Interviewer: The target is a DUF1311 domain-containing protein from Sphingomonas, possibly just one domain of it: MMRQKLALIFCGSMLLHSPTLAQAVPEGMQKEASGASDICGVVGQNALAIREKLRADPTIDEEPSGSSRFETYFSKVETIQWTVTTKADAAYPAVTCVHLFESGGGTDMNRQMRCDASQNACDSLFLEFQAHDEQIKRQLRGG

The starting nanobody, numbered sequentially along the chain, is: QVQLQESGGGLVQPGGSLRLSCAASGTIFGSLLVGWYRQAPGKERELVASIIMRVATIYAESVEGRFTISRDNVKNTLYLQMNSLKPEDTAMYYCRDNFTESWGQGTQVTVSS

In silico complex, binder last:
């Protein structure tokens, strides 16, 4: 009982790779481990460079943060706050900003972050500030 | 850690006024959100008023036009001016910022005829 075997010729086609799964970056976070970052209009090569620019800008004031983990800075001309980690924070060095602005008949908010620490420390810092932002968004919507 | 101390509560007639104060010990309010909350007996704690980023103010609908929140960064103090007080405003009042996880003892406001 002889069965003829069909020879399947596999033509090795390079299938286009599926796009690399984009890392899920939570809304409002911008993480760049290299190259310059723009953090609410303050541009620098890394978090410490941005901190130096914040301290040198006459339109920006430092205010006490109430925490050893952070320095805080406020714009005199726009509704922007920058928060910079100190060496007391696991996500050192990092800078994040939040901008409140009018949009569509209401108040909107945008957060940007540059974090030059380990991925785990940076993720933890982001989640902490995301929780603060959710509280603020609830209040802005009539909470 | 920052400790918050509420004061200025008391007994007042309907239509009266009070000003509540919240002083921080240690370093100043440097947070994104500072606010006043209240809790009446048997009710959940509710937002009364808040200041977001030194400039944006939010009020509960029940107090809008009657209460004014303000902040003095030099004195490190948050205020709540309460005018046209009603019996429904009777509660324990608390201040809080978004970096502080604990509540203070609060200050009692009682509005009764």
């Amino acid at each position: 009982m002889m069965r003829q075997k069909l020879a399947l010729i596999f033509c090795g086609s390079m299938l286009l790779h599926s796009p690399t799964l984009a890392q899920a970056v939570p809304e409002g976070m911008q993480k760049e481990a290299s190259g310059a970052s723009d953090i609410c209009g303050v541009v620098g090569q890394n978090a410490l460079a941005i901190r130096e620019k914040l301290r040198a800008d006459p339109t920006i004031d430092e205010e006490p943060s109430g925490s050893s983990r952070f320095e805080t800075y406020f714009s005199k001309v726009e509704t922007i706050q920058w928060t910079v980690t100190t060496k007391a924070d696991a996500a050192y060095p990092a800078v994040t900003c939040v901008h409140l602005f009018e949009s569509g008949g209401g108040t909107d908010m945008n957060r940007q972050m540059r974090c030059d620490a380990s991925q785990n420390a940076c993720d933890s810092l982001f989640l902490e500030f995301q929780a603060h932002d959710e509280q603020i968004k609830r209040q802005l919507r009539g909470g | 850690q920052v400790q918050l101390q509420e004061s200025g509560g008391g007994l007042v007639q309907p239509g009266g006024s009070l000003r509540l104060s919240c002083a921080a010990s240690g370093t100043i309010f440097g947070s994104l959100l500072v606010g006043w909350y209240r809790q009446a007996p048997g009710k959940e704690r509710e937002l009364v008023a808040s200041i977001i980023m030194r400039v944006a103010t939010i009020y509960a609908e029940s107090v809008e036009g009657r209460f004014t929140i303000s902040r003095d960064n030099v004195k490190n103090t948050l205020y709540l001016q309460m005018n046209s007080l009603k019996p429904e405003d009777t509660a324990m009042y608390y201040c809080r910022d978004n970096f502080t996880e604990s509540w203070g003892q609060g200050t009692q406001v009682t509005v009764s005829s």

Designer: All structures and binding effects here are computed, not measured.

Interviewer: The first mutant combines Leu33→Phe in CDR1 with Val55→Gly in CDR2. Leu33 rests against target Gln135 and Gln139, while Val55 grazes target Thr79. How does predicted affinity change?

Designer: It falls sharply, and no reliable binding pose emerges. Phenylalanine may crowd the target's helix, or glycine may loosen CDR2, but their effects can't be separated.

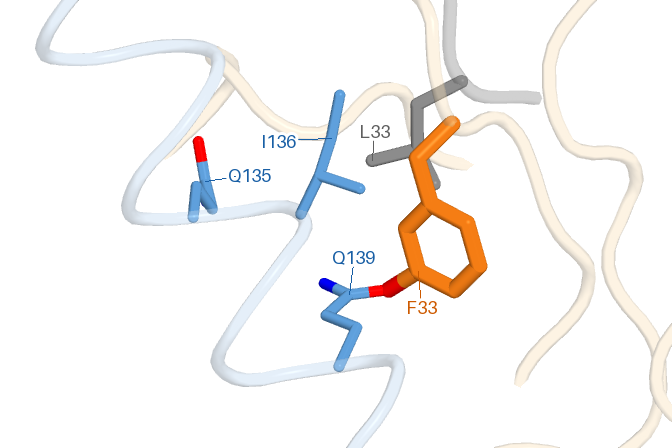
Leu33→Phe beside target Gln135, Ile136 and Gln139, with the old side chain gray, the new one orange and target residues blue. The close-ups each come from a single predicted structure, whose polar contacts are dashed; the discussion ignores those that don't recur across predictions.

Interviewer: Ser50 in CDR2 hydrogen-bonds to target Gln139. Evaluate the effect of Ser50→Thr.

Designer: Predicted affinity decreases. The hydrogen bond goes, and the binder also loses the contacts of Leu47 with target Gln139 and Phe99 with target Phe70. Threonine keeps a hydroxyl, but its extra methyl probably disturbs a snug arrangement.

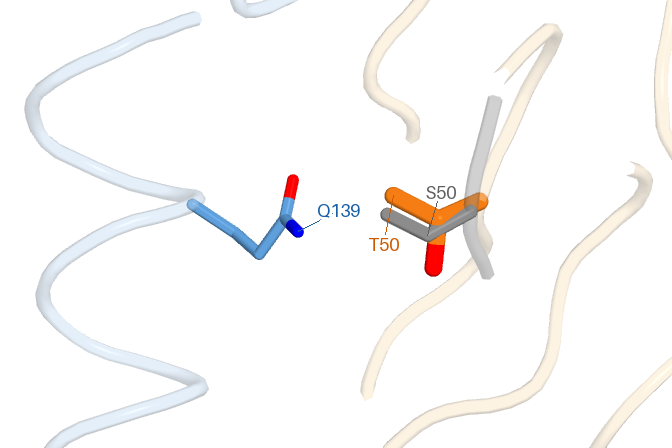
Ser50→Thr beside target Gln139.

Interviewer: Thr27 in CDR1 brushes target Gly66 and Ser67. Would Thr27→Val be preferred over the running best?

Designer: No, they're predicted to bind about equally, so threonine stays. Valine, similar in shape, settles against target Gly66. The threonine's hydroxyl apparently contributes little.

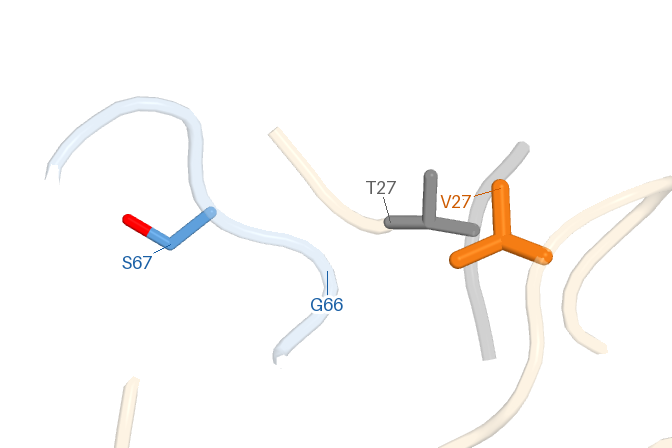
Thr27→Val beside target Gly66 and Ser67.

Interviewer: Ile58 in CDR2 lies against target Gln139 and Leu140. With Ile58→Leu, would you expect a stronger or weaker binder?

Designer: Neither; predicted binding is comparable, and isoleucine stays. Leucine touches the same residues, suggesting that this patch accepts either hydrophobic shape.

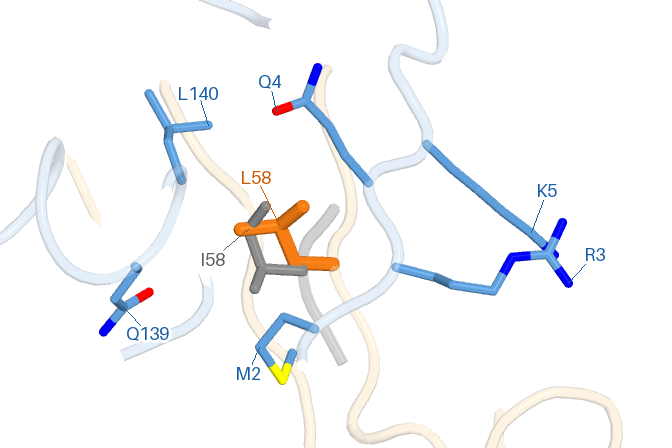
Ile58→Leu with target Gln139, Leu140 and Met2 through Lys5.

Interviewer: Suppose Leu32→Tyr in CDR1 and Arg54→Pro in CDR2 come together. Leu32 contacts target Gln81 and Ile136. Arg54 forms a salt bridge with target Glu63 and leans on target Phe74. What happens?

Designer: Predicted binding weakens greatly, and the model can't place the binder with confidence. Proline removes the charge and constrains the backbone, while tyrosine adds bulk. Either could be responsible.

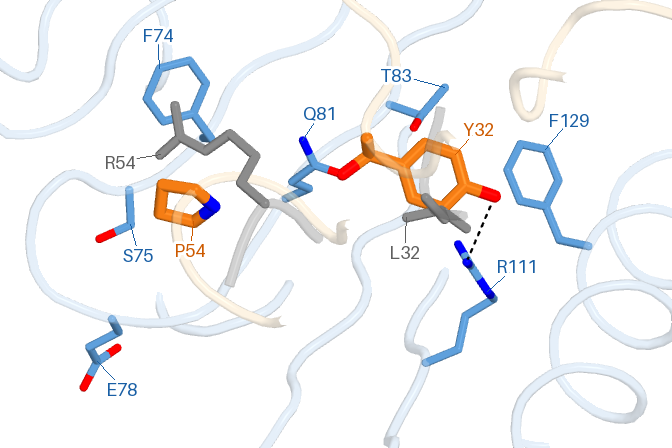
Leu32→Tyr and Arg54→Pro with target residues including Phe74, Gln81 and Phe129.

Interviewer: Back to Leu33, beside target Gln135 and Gln139. Would Leu33→His hurt how the binder sticks?

Designer: No, it's predicted to have no real effect, so leucine stays. Histidine keeps those contacts, reaches target Ile136 and hydrogen-bonds to target Gln139. The cost of partly burying a polar ring may cancel that gain.

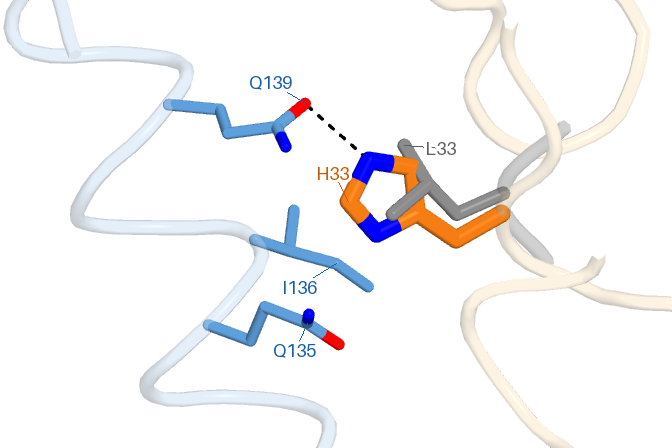
Leu33→His beside target Gln135, Ile136 and Gln139.

Interviewer: Next is Thr27→Ser with Phe99→Trp. Thr27 skims target Gly66 and Ser67, and Phe99 in CDR3 sits against target Phe70 and His132. What happens to predicted affinity?

Designer: It rises, and this mutant becomes the running best. Ser27 touches target Pro64 and hydrogen-bonds to its backbone. Trp99 keeps the old contacts and extends to target Glu128 and Phe129, plausibly because its larger ring covers more of this aromatic patch. Either substitution, or both, could supply the gain.

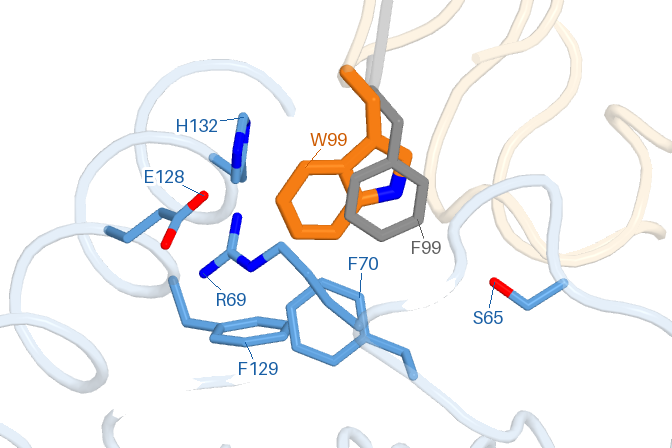
Phe99→Trp with target residues including Phe70, Glu128, Phe129 and His132.

Interviewer: Now evaluate Ser27→Tyr with Ser50→Leu. Ser27 hydrogen-bonds to the backbone of target Pro64, and Ser50 to target Gln139.

Designer: Predicted affinity drops steeply, leaving no trustworthy pose. Both small hydrogen-bonding residues become bulky ones, so crowding is plausible. That fits the earlier threonine result at position 50, though tyrosine could also contribute.

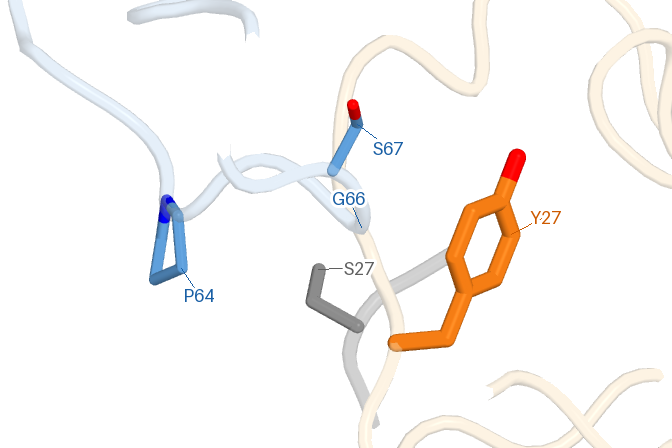
Ser27→Tyr laid onto the earlier design's pose, beside target Pro64, Gly66 and Ser67.

Interviewer: Asn98 in CDR3 has a backbone hydrogen bond to target His132. Would Asn98→Tyr be preferred over the running best?

Designer: No, the running best is predicted to bind better. Tyrosine lies against target Gln135, but the hydrogen bond disappears, as does the contact of binder Arg54 with target Glu63. The large ring may shift how the loop sits.

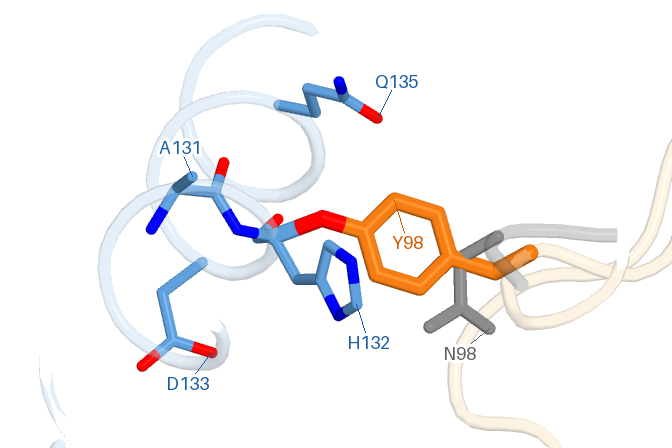
Asn98→Tyr beside target Ala131, His132, Asp133 and Gln135.

Interviewer: Ser50 still hydrogen-bonds to target Gln139. With Ser27 and Trp99 in place, does Ser50→Thr make a stronger or weaker binder?

Designer: Weaker, by prediction. Again the hydrogen bond goes, and binder Leu47 loses target Gln139. Binder Leu32 gains target Val98 and binder Met53 gains target Phe74, but these don't compensate. The repeat suggests that position 50 has little spare room.

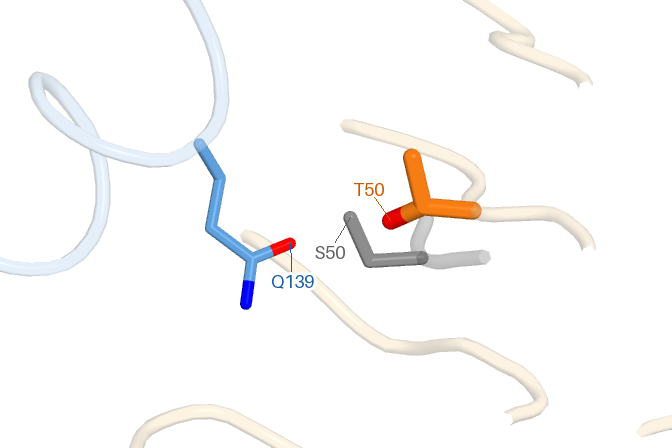
Ser50→Thr beside target Gln139.

Interviewer: Met53 in CDR2 lies across the target's Thr79, Ile80, Gln81, Val98 and Leu100. Suppose Met53→Leu is introduced.

Designer: Predicted binding improves, making this the running best. Leucine keeps those contacts except Ile80. Binder Leu32 trades target Gln81 for His132, while binder Arg54 loses target Glu63 and binder Asn98 loses its backbone hydrogen bond. The contacts alone don't explain the gain; perhaps the less flexible leucine settles onto this largely hydrophobic surface at lower cost.

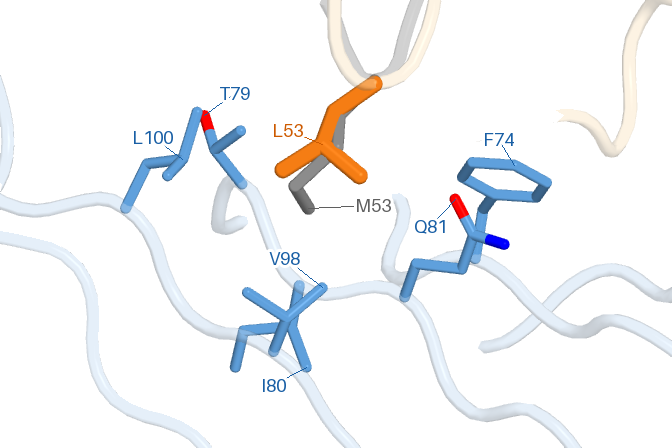
Met53→Leu with target Phe74, Thr79, Ile80, Gln81, Val98 and Leu100.

Interviewer: Gly30 in CDR1 hydrogen-bonds through its backbone to target Pro64 and Gln81. Ile52 in CDR2 contacts target Ile136 and Leu140. Would Gly30→Pro with Ile52→Thr hurt?

Designer: Yes, it's predicted to hurt badly, and the pose shifts. Pro30 now meets target Phe70 and Thr72, Thr52 meets target Leu100, and binder Ser27 loses target Pro64. Proline has no backbone NH to donate, and threonine is a poorer match for hydrophobic neighbors, so both are suspects.

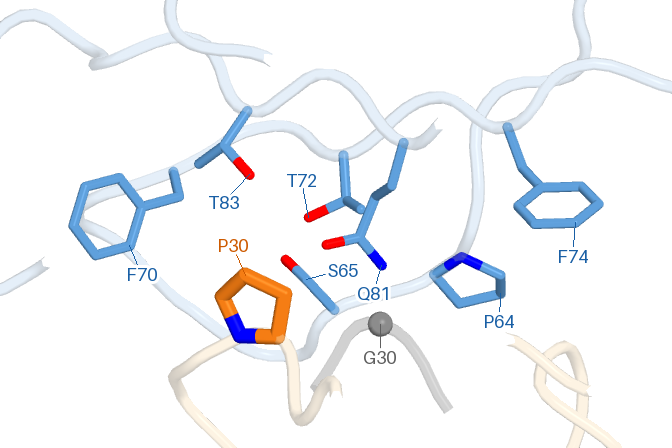
Gly30→Pro with target residues including Pro64, Phe70, Thr72 and Gln81.

Interviewer: Asn98 now only grazes target His132 and Gln135. Describe the change in predicted affinity from Asn98→Asp.

Designer: It falls. The backbone hydrogen bond to target His132 returns, but binder Leu32 loses target Phe129 and His132. That hydrogen bond therefore seems not to be decisive. A negative charge may sit poorly beside a helix carrying acidic residues such as target Glu128.

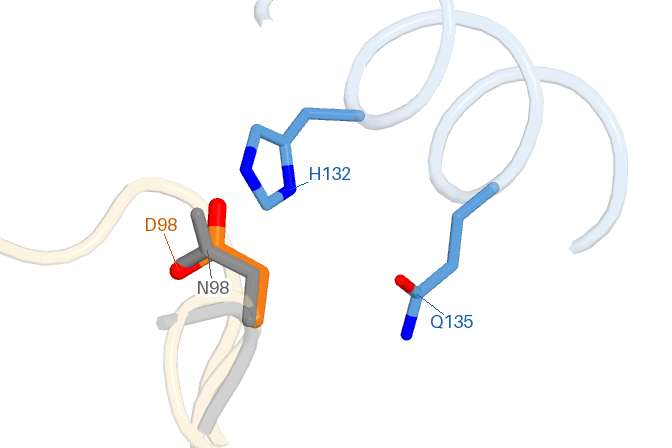
Asn98→Asp beside target His132 and Gln135.

Interviewer: Ala56 in CDR2 has no lasting contact with the target. Evaluate Ala56→Val.

Designer: Predicted affinity increases, and this becomes the running best. Valine only brushes target Thr79, Leu100 and Leu140, but salt bridges appear elsewhere: binder Arg54 with target Asp61, and binder framework Arg71 with target Glu63. The benefit may be indirect, with the branched side chain steadying CDR2.

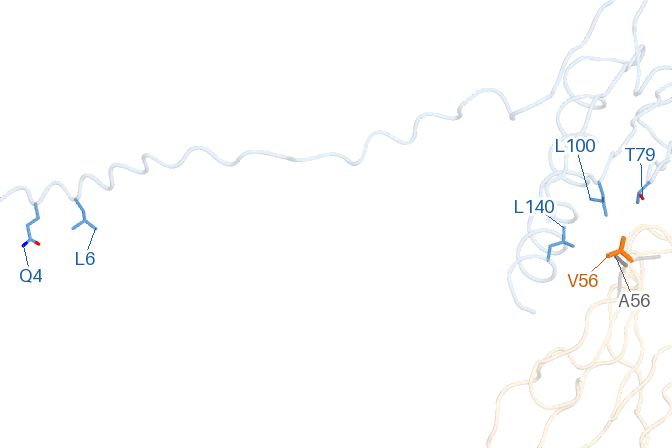
Ala56→Val with target residues including Thr79, Leu100 and Leu140.

Interviewer: Arg54 now pairs with target Asp61 and Glu63 and rests on target Phe74. Would Arg54→Asp be preferred?

Designer: No, it's predicted to bind far less well. The pose shifts, aspartate pairs with target Lys76 instead, and binder Leu32 and Leu33 lose some of their contacts with the target's helix. The acidic patch probably repels aspartate. Losing arginine's charge may also have contributed to the earlier proline result.

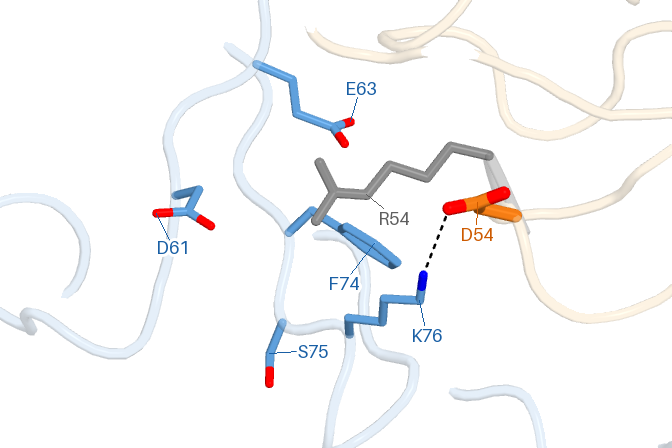
Arg54→Asp with target Asp61, Glu63, Phe74, Ser75 and Lys76.

Interviewer: Tyr59 in CDR2 makes no steady contact with the target. With Tyr59→Arg, would you expect a stronger or weaker binder?

Designer: Neither; predicted binding is much as before, so tyrosine stays. Arginine finds no steady partner either, which probably explains it. A backbone hydrogen bond appears between binder Ser27 and target Gly66, without evident benefit.

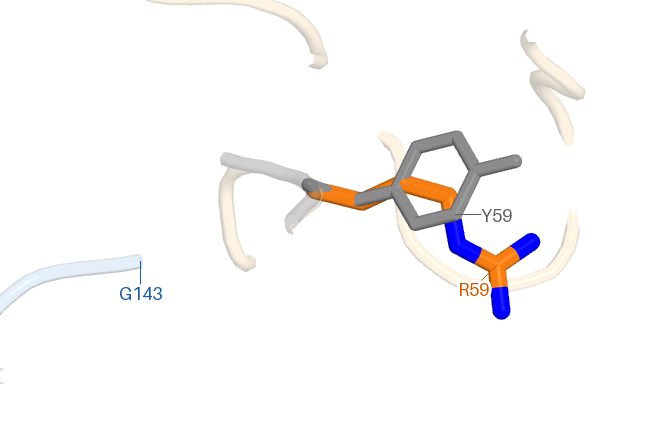
Tyr59→Arg near target Gly143.

Interviewer: Which design comes out best overall?

Designer: The one carrying Thr27→Ser, Met53→Leu, Ala56→Val and Phe99→Trp. It's predicted to bind far better than the start, with a confidently modelled interface. Its sequence is: QVQLQESGGGLVQPGGSLRLSCAASGSIFGSLLVGWYRQAPGKERELVASIILRVVTIYAESVEGRFTISRDNVKNTLYLQMNSLKPEDTAMYYCRDNWTESWGQGTQVTVSS

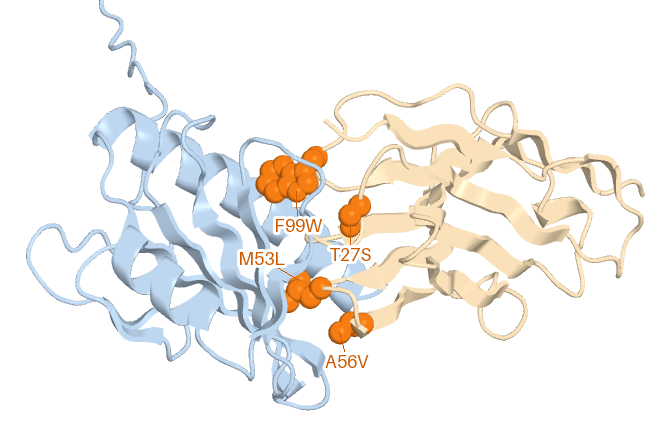
The whole final complex, with the target pale blue, the binder pale orange and side chains that differ from the start as orange spheres.

Interviewer: What does this target want from a binder?

Designer: The predictions favor hydrophobic coverage with a few well-placed polar partners. On the target's helix, Gln139 takes hydrogen bonds from binder Tyr37 and Ser50, while binder Leu32, Leu33, Ile52 and Ile58 cover the surface from target Phe129 to Leu140. Histidine is tolerated at 33 and leucine at 58.

On the target's strands, the predictions favor leucine at binder position 53 against target Val98 and Leu100, with valine nearby at 56. Target Asp61 and Glu63 call for positive charge, supplied by binder Arg54 and Arg71. Tryptophan at 99, over target Phe70, Phe129 and His132, and serine at 27, by target Pro64, are favored as a pair.

The predictions argue against enlarging binder Ser50, putting tyrosine or aspartate at 98, and reversing the charge at 54. Proline at 30 or 54 and large aromatics at 27, 32 or 33 also look risky, though each appears only alongside another substitution.